# Refining a minibinder against a cyanobacterial hemolysin protein

The surface this binder covers is largely helical, with aromatic and aliphatic side chains bordered by polar and acidic ones. It belongs to a putative calcium binding hemolysin protein from Cyanophyceae, and the sequence may represent just one domain.

Target: MTLSLLSILPAVDDVLFNFAQSDGFWANLAIAFGTSYDVVKATELQQQWKSRNFSQIPPIEVLSDEVLGTANGAYSSSTNKIYLSASFLNTASSAAIVNVILEEIGHYVDAQINGSSLLGMVR

Starting binder, 74 residues: MKLISLSKDRGKAFLAALKLSEIEKNNGKIPEEKLEEFRKIIKNAGPFKFEDNELYVYQREGDTLKLVKRYRLN

The two are predicted to dock like this:
């Protein structure tokens, strides 16, 4: 692996920080996830990112193409890990890698804010 | 009033929401070299409409689509 994730992860963190700080955070979150998500969990995510606390972001594991097939990345809620293709990391631009990681973080966010059952609760 | 996202892929929808936030910070402007990448991300994310260099963002409200944001690109 010739390209270091260390140079890429700060760019990912900056995007999340800027989003959490933005005036449009709630409006844009609703575009992505609707308005039925767990607002308490979403607020926790916002506050974490506004304070540059990214410790809850799933760890990234690099896998061979034989394991991931044609995918550049994946997120598993059962392991709470982001998986990236080694081949993709070695060939893609930094911008493309950042975008794939952000897409997988989106699945993590979905699991956090929409993963709770709301059955039996009426508001 | 509840707004419901029409996107079927929440990862792609989140990525698009991040790019929309970036556009808002830049007063609706995108560097020309990034425009095609942005269009692909938005197209893959779901119910968006391009018309006359404007991006319209809709969310479902009951049986109707409600326009919730409008961006003038460039």
């Amino acid at each position: 692996m010739t390209l270091s994730l260390l140079s890429i992860l700060p760019a990912v963190d900056d995007v999340l920080f800027n989003f959490a700080q933005s005036d449009g955070f709630w409006a844009n979150l609703a575009i992505a996830f609707g308005t039925s998500y767990d607002v308490v969990k979403a607020t926790e995510l916002q506050q974490q990112w506004k304070s540059r606390n990214f410790s809850q972001i799933p760890p990234i594991e690099v896998l061979s193409d034989e394991v991931l097939g044609t995918a550049n990345g994946a997120y598993s809620s059962s392991t709470n890990k982001i998986y990236l293709s080694a081949s993709f990391l070695n060939t893609a631009s930094s911008a493309a890698i950042v975008n794939v990681i952000l897409e997988e973080i989106g699945h993590y966010v979905d699991a956090q804010i929409n993963g709770s059952s709301l059955l039996g609760m009426v508001r | 009033m509840k707004l419901i996202s029409l996107s079927k892929d929440r990862g792609k929808a989140f990525l698009a929401a991040l790019k929309l936030s970036e556009i808002e910070k830049n007063n609706g402007k995108i560097p020309e070299e990034k425009l095609e990448e942005f269009r692909k991300i938005i197209k893959n994310a779901g119910p968006f409409k391009f018309e006359d260099n404007e991006l319209y963002v809709y969310q479902r409200e009951g049986d109707t689509l409600k326009l919730v944001k409008r961006y003038r690109l460039n």

The binder lays its helix 2 across this surface, with further contacts from helix 3 and its strands. Each design below applies one or two substitutions to the running best and is compared with it. Every structure and effect described is computed, not measured.

## Along helix 2

Once G11S is introduced, the binder is predicted to bind more weakly. Its Gly11 only grazes the target's Glu103, Gly106 and His107, whereas serine rests against all three and hydrogen bonds to His107. Meanwhile, binder Phe14 loses touch with target Leu16, and binder Leu20 with target Ile31. The new bond may not repay the cost of fitting a hydroxyl into a close space.

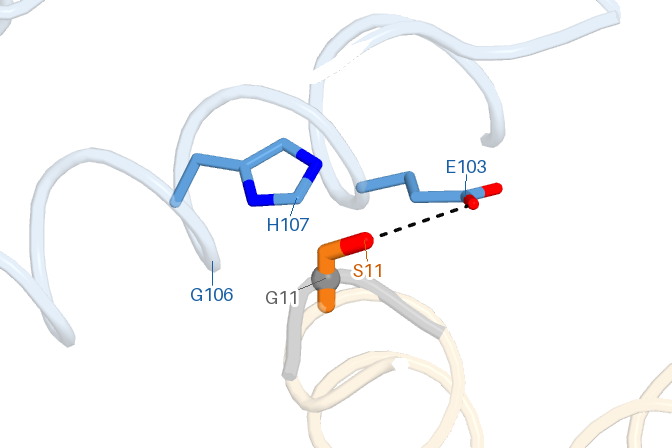
G11S beside target Glu103, Gly106 and His107, with the old side chain in gray, the new one in orange and target residues in blue. In every panel, a dashed line is a polar contact in that particular model; the text goes by what most predictions agree on, which may be fewer bonds.

If A17P is tested, it should come out far behind the running best. The binder's Ala17 sits within helix 2 against target Asn28, and with proline no reliable bound arrangement emerges. Proline lacks the backbone NH that a helix needs, so it probably distorts the main binding element.

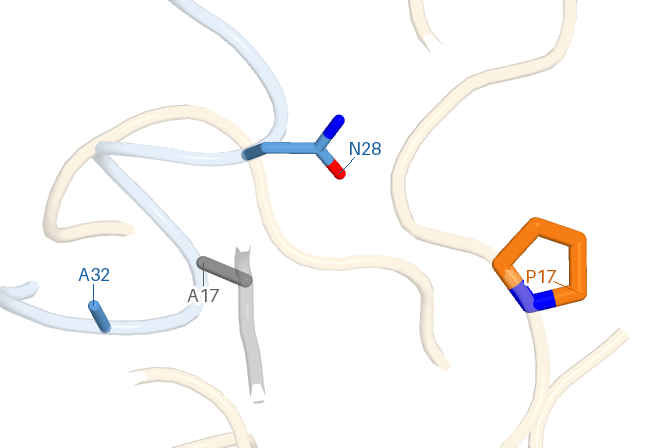
A17P overlaid on the earlier design's pose, near target Asn28 and Ala32.

Here G11A keeps predicted binding steady. Alanine meets the same three target residues as serine did, and binder Arg10 gains a salt bridge to target Asp110. The Phe14 and Leu20 contacts lost with serine go here too, which suggests that the hydroxyl accounts for serine's poorer result. Glycine stays.

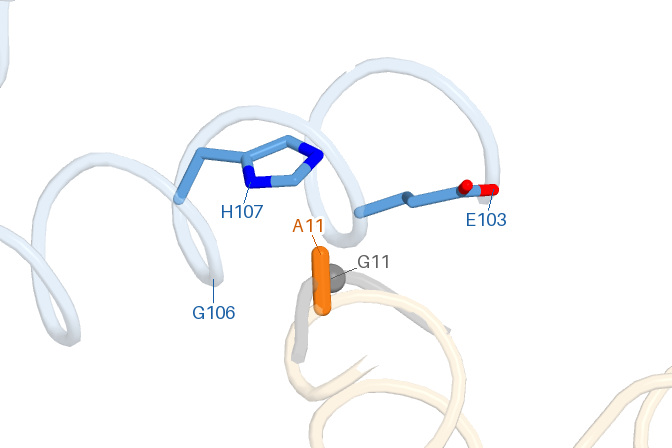
G11A beside target Glu103, Gly106 and His107.

Once F14Q is introduced, the binder is expected to be much weaker, and its placement becomes uncertain. The binder's Phe14 fills a pocket formed by target Leu16, Phe19, Phe33, Trp49, Ile105 and Gly106. Glutamine likely fails to replace the ring's broad nonpolar surface, and its amide would find few partners there.

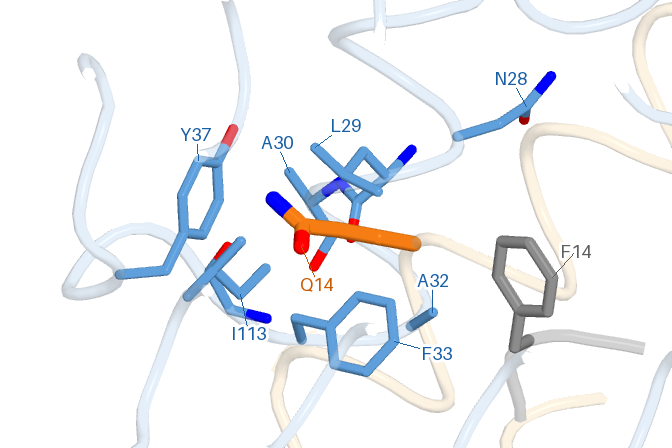
F14Q overlaid on the earlier design's pose, with target residues including Asn28, Ala32, Phe33 and Ile113.

If D9G and L15A are tested together, they should fall far behind the running best, with no dependable model of the complex. The binder's loop residue Asp9 lies near the like charge of target Glu103, while Leu15 rests on target Asn99 and Leu102. Shortening the leucine plausibly removes useful packing, but glycine may also loosen the loop, and this design cannot separate the two.

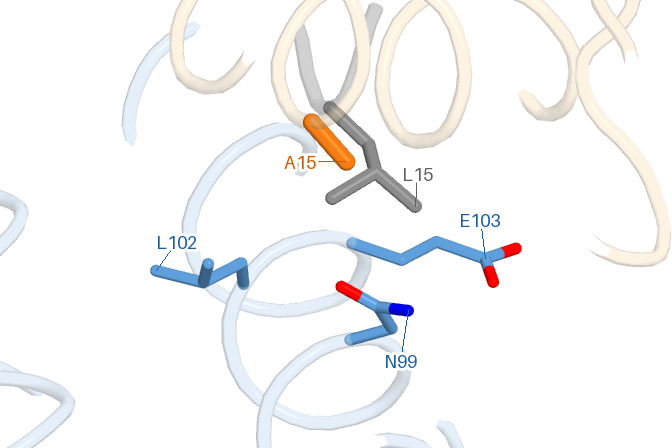
L15A near target Asn99, Leu102 and Glu103.

Here S7I with A17V raises predicted binding. Position 7, in helix 1, makes no lasting target contact with either side chain. Valine at 17 keeps alanine's contact with target Asn28 and also reaches Ile31 and Ala32. Binder Arg10 gains the salt bridge to target Asp110, while binder Leu20 leaves Ile31. Fuller packing by valine is a plausible cause, though neither substitution is tested alone. Both pass into the running best.

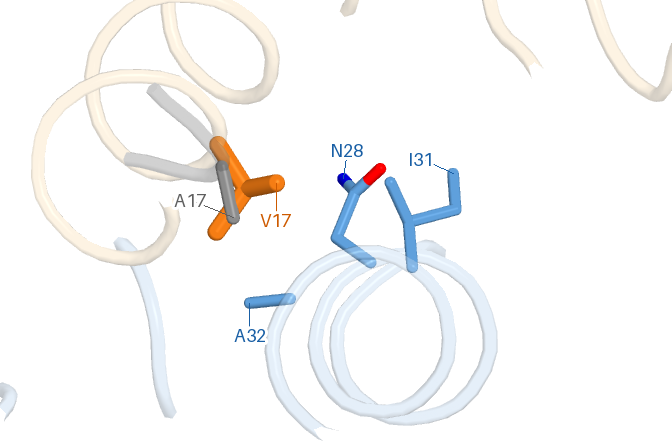
A17V against target Asn28, Ile31 and Ala32.

## Strand 2 and the leucines of helix 2

Once V57L is introduced, the modelled binder becomes weaker. Both valine and leucine touch target Ile31 from strand 2, but other contacts disappear: binder Val68 leaves Ile31, and the hydrogen bonds from binder Ser21 to target Ser22 and from binder Lys69 to target Asn28 break. The longer side chain may nudge its neighbors out of position.

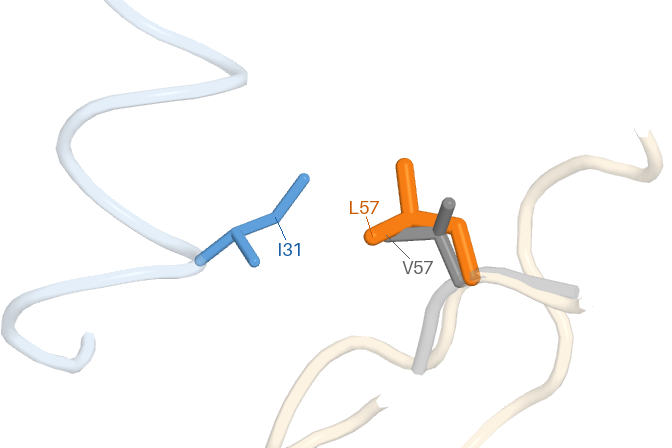
V57L next to target Ile31.

If L15H is tested, it should trail the running best by a wide margin. Leucine's fit against target Asn99 and Leu102 gives way to a complex that cannot be modelled with confidence. This time position 15 changes alone, suggesting that a flat, polar ring is a poor replacement for its aliphatic side chain.

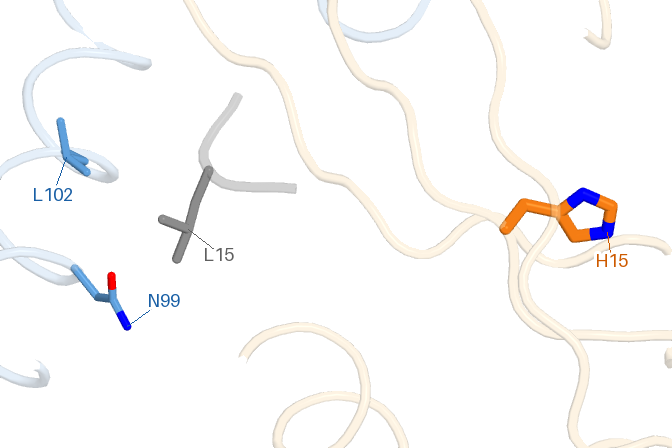
L15H overlaid on the earlier design's pose, near target Asn99 and Leu102.

Here L18P sharply lowers predicted binding and leaves no convincing bound structure. The binder's Leu18 nestles among target Val15, Phe19 and Leu102. Proline probably does double damage, withdrawing that hydrophobic contact and bending helix 2.

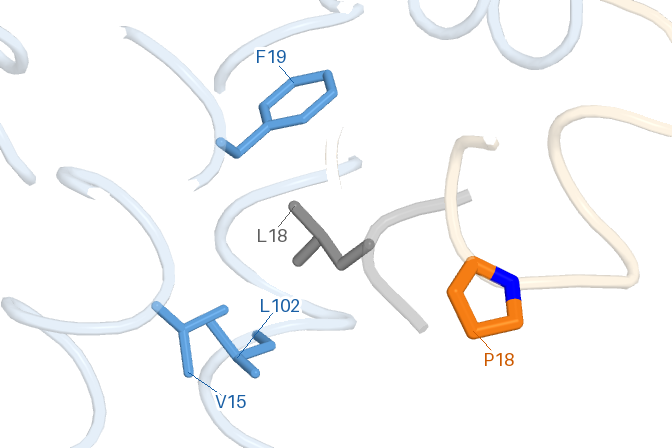
L18P overlaid on the earlier design's pose, near target Val15, Phe19 and Leu102.

## The loop before strand 1

Once P47Q is introduced, the binder is predicted to bind much more tightly. Its Pro47 only brushes target Ile31, while glutamine forms a hydrogen bond to that residue's backbone. A flexible side chain ending in an amide can reach a main-chain partner that proline cannot, which likely explains the gain. Gln47 joins the running best.

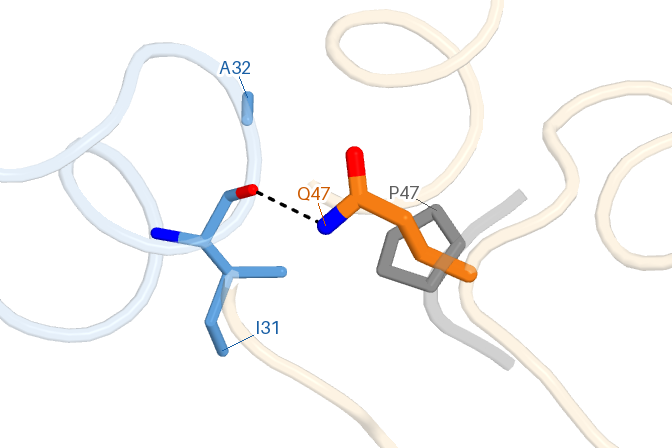
P47Q beside target Ile31 and Ala32.

If A45L is tested, it should come out ahead of the running best. Neither alanine nor leucine at this loop position holds a contact with the target, and binder Arg10 loses a hydrogen bond to the backbone of target Ala32. The contacts do not explain the improvement. Leu45 is carried forward.

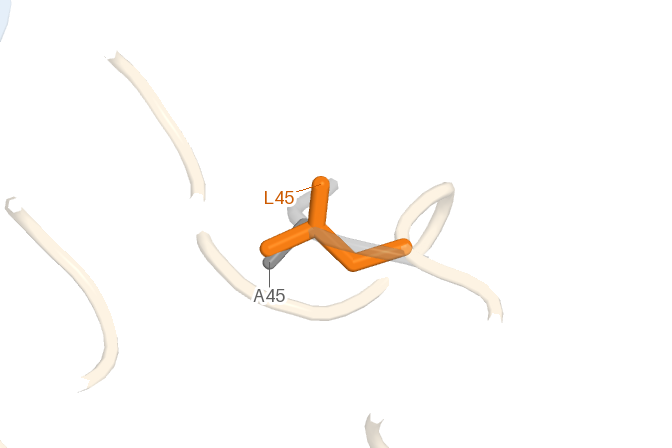
A45L, with no target residue close enough to be drawn.

## Around the edges of the interface

Here E24V greatly lowers predicted binding. The binder's Glu24, in helix 2, hydrogen bonds to target Asn28, and valine makes no lasting contact in its place. Binder Lys69 also lets go of target Asn28 and Ile31, and binder Ser21 of target Phe19. The glutamate appears to help hold this whole edge together.

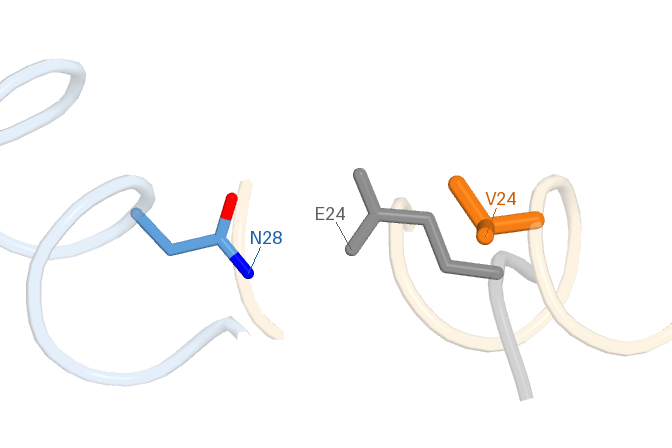
E24V near target Asn28.

Once E24Y is introduced, the binder is again expected to be far weaker. Tyrosine finds no stable partner on the target, and the binder shifts position. The Lys69 bond to Asn28 and the Ser21 contact with Phe19 vanish again, along with the bond from binder Glu37 to target Asn99. Since both a small and a large replacement fare badly, glutamate's polar link to Asn28 seems to matter more than bulk.

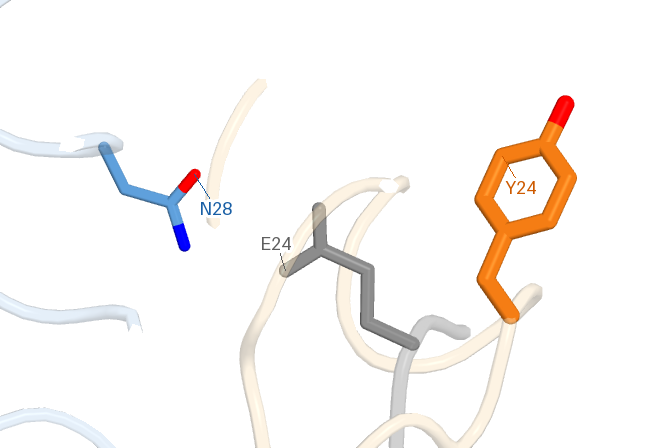
E24Y near target Asn28.

If L15S and Q47Y are tested together, they should land well behind the running best, a large loss. Serine only skims target Asn99, Leu102 and Glu103, where leucine sat firmly on the first two. Tyrosine gives up glutamine's bond to the target's Ile31 backbone, and binder Val68 loses Ile31 too. Either substitution could be responsible, as each removes a contact at a position already found to be sensitive.

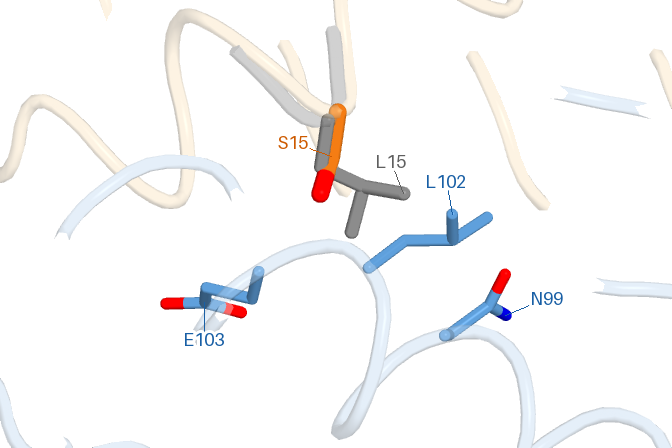
L15S near target Asn99, Leu102 and Glu103.

Here K40E leaves predicted binding about the same. Neither lysine nor glutamate at this helix 3 position engages the target, which probably explains why reversing the charge matters so little. Lys40 stays.

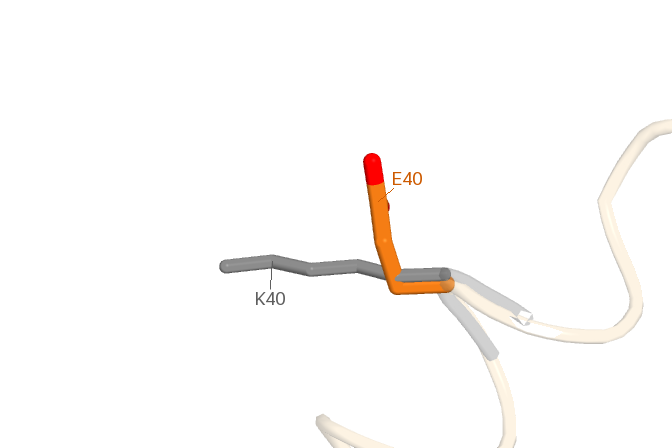
K40E, with no target residue close enough to be drawn.

Once S21Y is introduced, the modelled binder becomes weaker. Its Ser21 lies against target Phe19, whereas tyrosine rests on target Ser22 instead. The ring may be too large for serine's place, so it trades contact with an aromatic residue for contact with a small polar one.

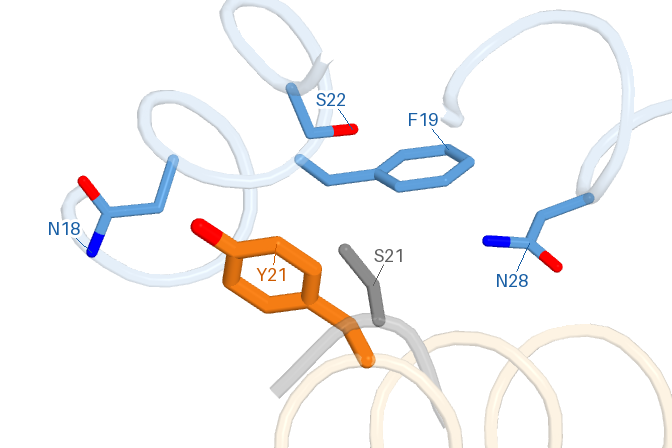
S21Y near target Asn18, Phe19, Ser22 and Asn28.

If R10I is tested, it should come out level with the running best. The binder's Arg10 touches target Phe33 and Asp110, hydrogen bonding to the backbone of the first and forming a salt bridge with the second. Isoleucine loses those polar links but touches both residues and target His107, while binder Lys12 loses its packing against target Glu103. Nonpolar contact may make up for the missing bonds. Arg10 is retained.

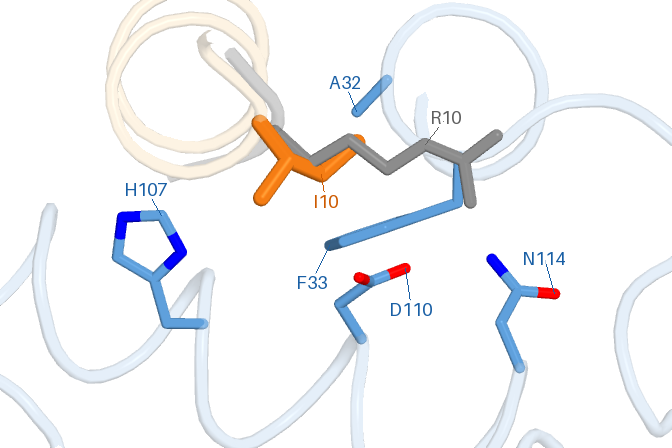
R10I among target Phe33, His107 and Asp110.

Here D9S keeps computed binding steady. Serine removes the negative charge near target Glu103 and makes no lasting contact of its own, so that repulsion seems to cost little. The result also points toward L15A in the earlier paired design, although glycine need not behave like serine. Asp9 remains.

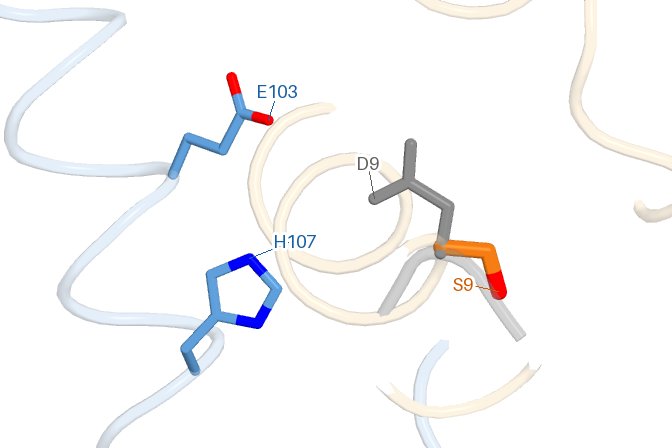
D9S near target Glu103 and His107.

## What this target wants from a binder

The best design overall carries S7I, A17V, A45L and P47Q. It is predicted to bind far better than the starting binder, with a confidently modelled interface.

Final binder: MKLISLIKDRGKAFLAVLKLSEIEKNNGKIPEEKLEEFRKIIKNLGQFKFEDNELYVYQREGDTLKLVKRYRLN

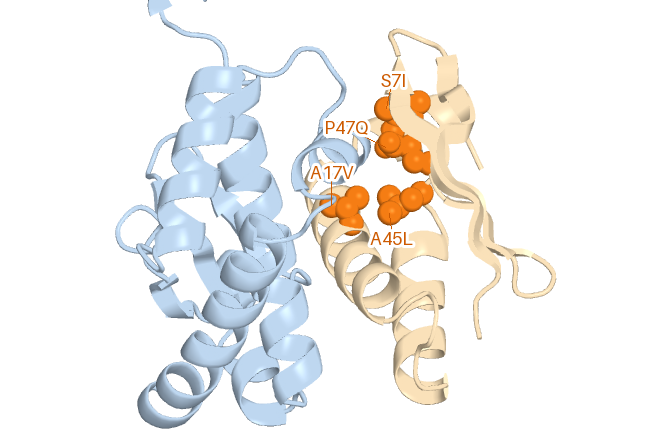
The whole final complex, with the target in pale blue, the binder in pale orange and the side chains that differ from the start as orange spheres.

The predictions favor an unbroken helix 2 with a hydrophobic face. On the binder, that means an aromatic Phe14 in the pocket lined by target Phe19, Phe33 and Trp49, with Leu15 and Leu18 against target Leu102. Valine suits position 17, beside target Ile31 and Ala32, though its benefit is not separated from that of Ile7.

Around this core, they favor polar side chains with specific partners: binder Glu24 for target Asn28 and binder Gln47 for the target's Ile31 backbone. Compact residues do best where space appears limited, with glycine or alanine at binder position 11, serine at 21 and valine at 57. Leu45 helps without an evident contact, while positions 9, 10 and 40 tolerate the single substitutions tried.

The models argue against proline within helix 2, polar replacements for Phe14 or Leu15, loss of Glu24, and added bulk at 21 or 57. They also caution against judging a substitution by one new hydrogen bond, since Ser11 and Gln47 each gain one and have opposite predicted effects.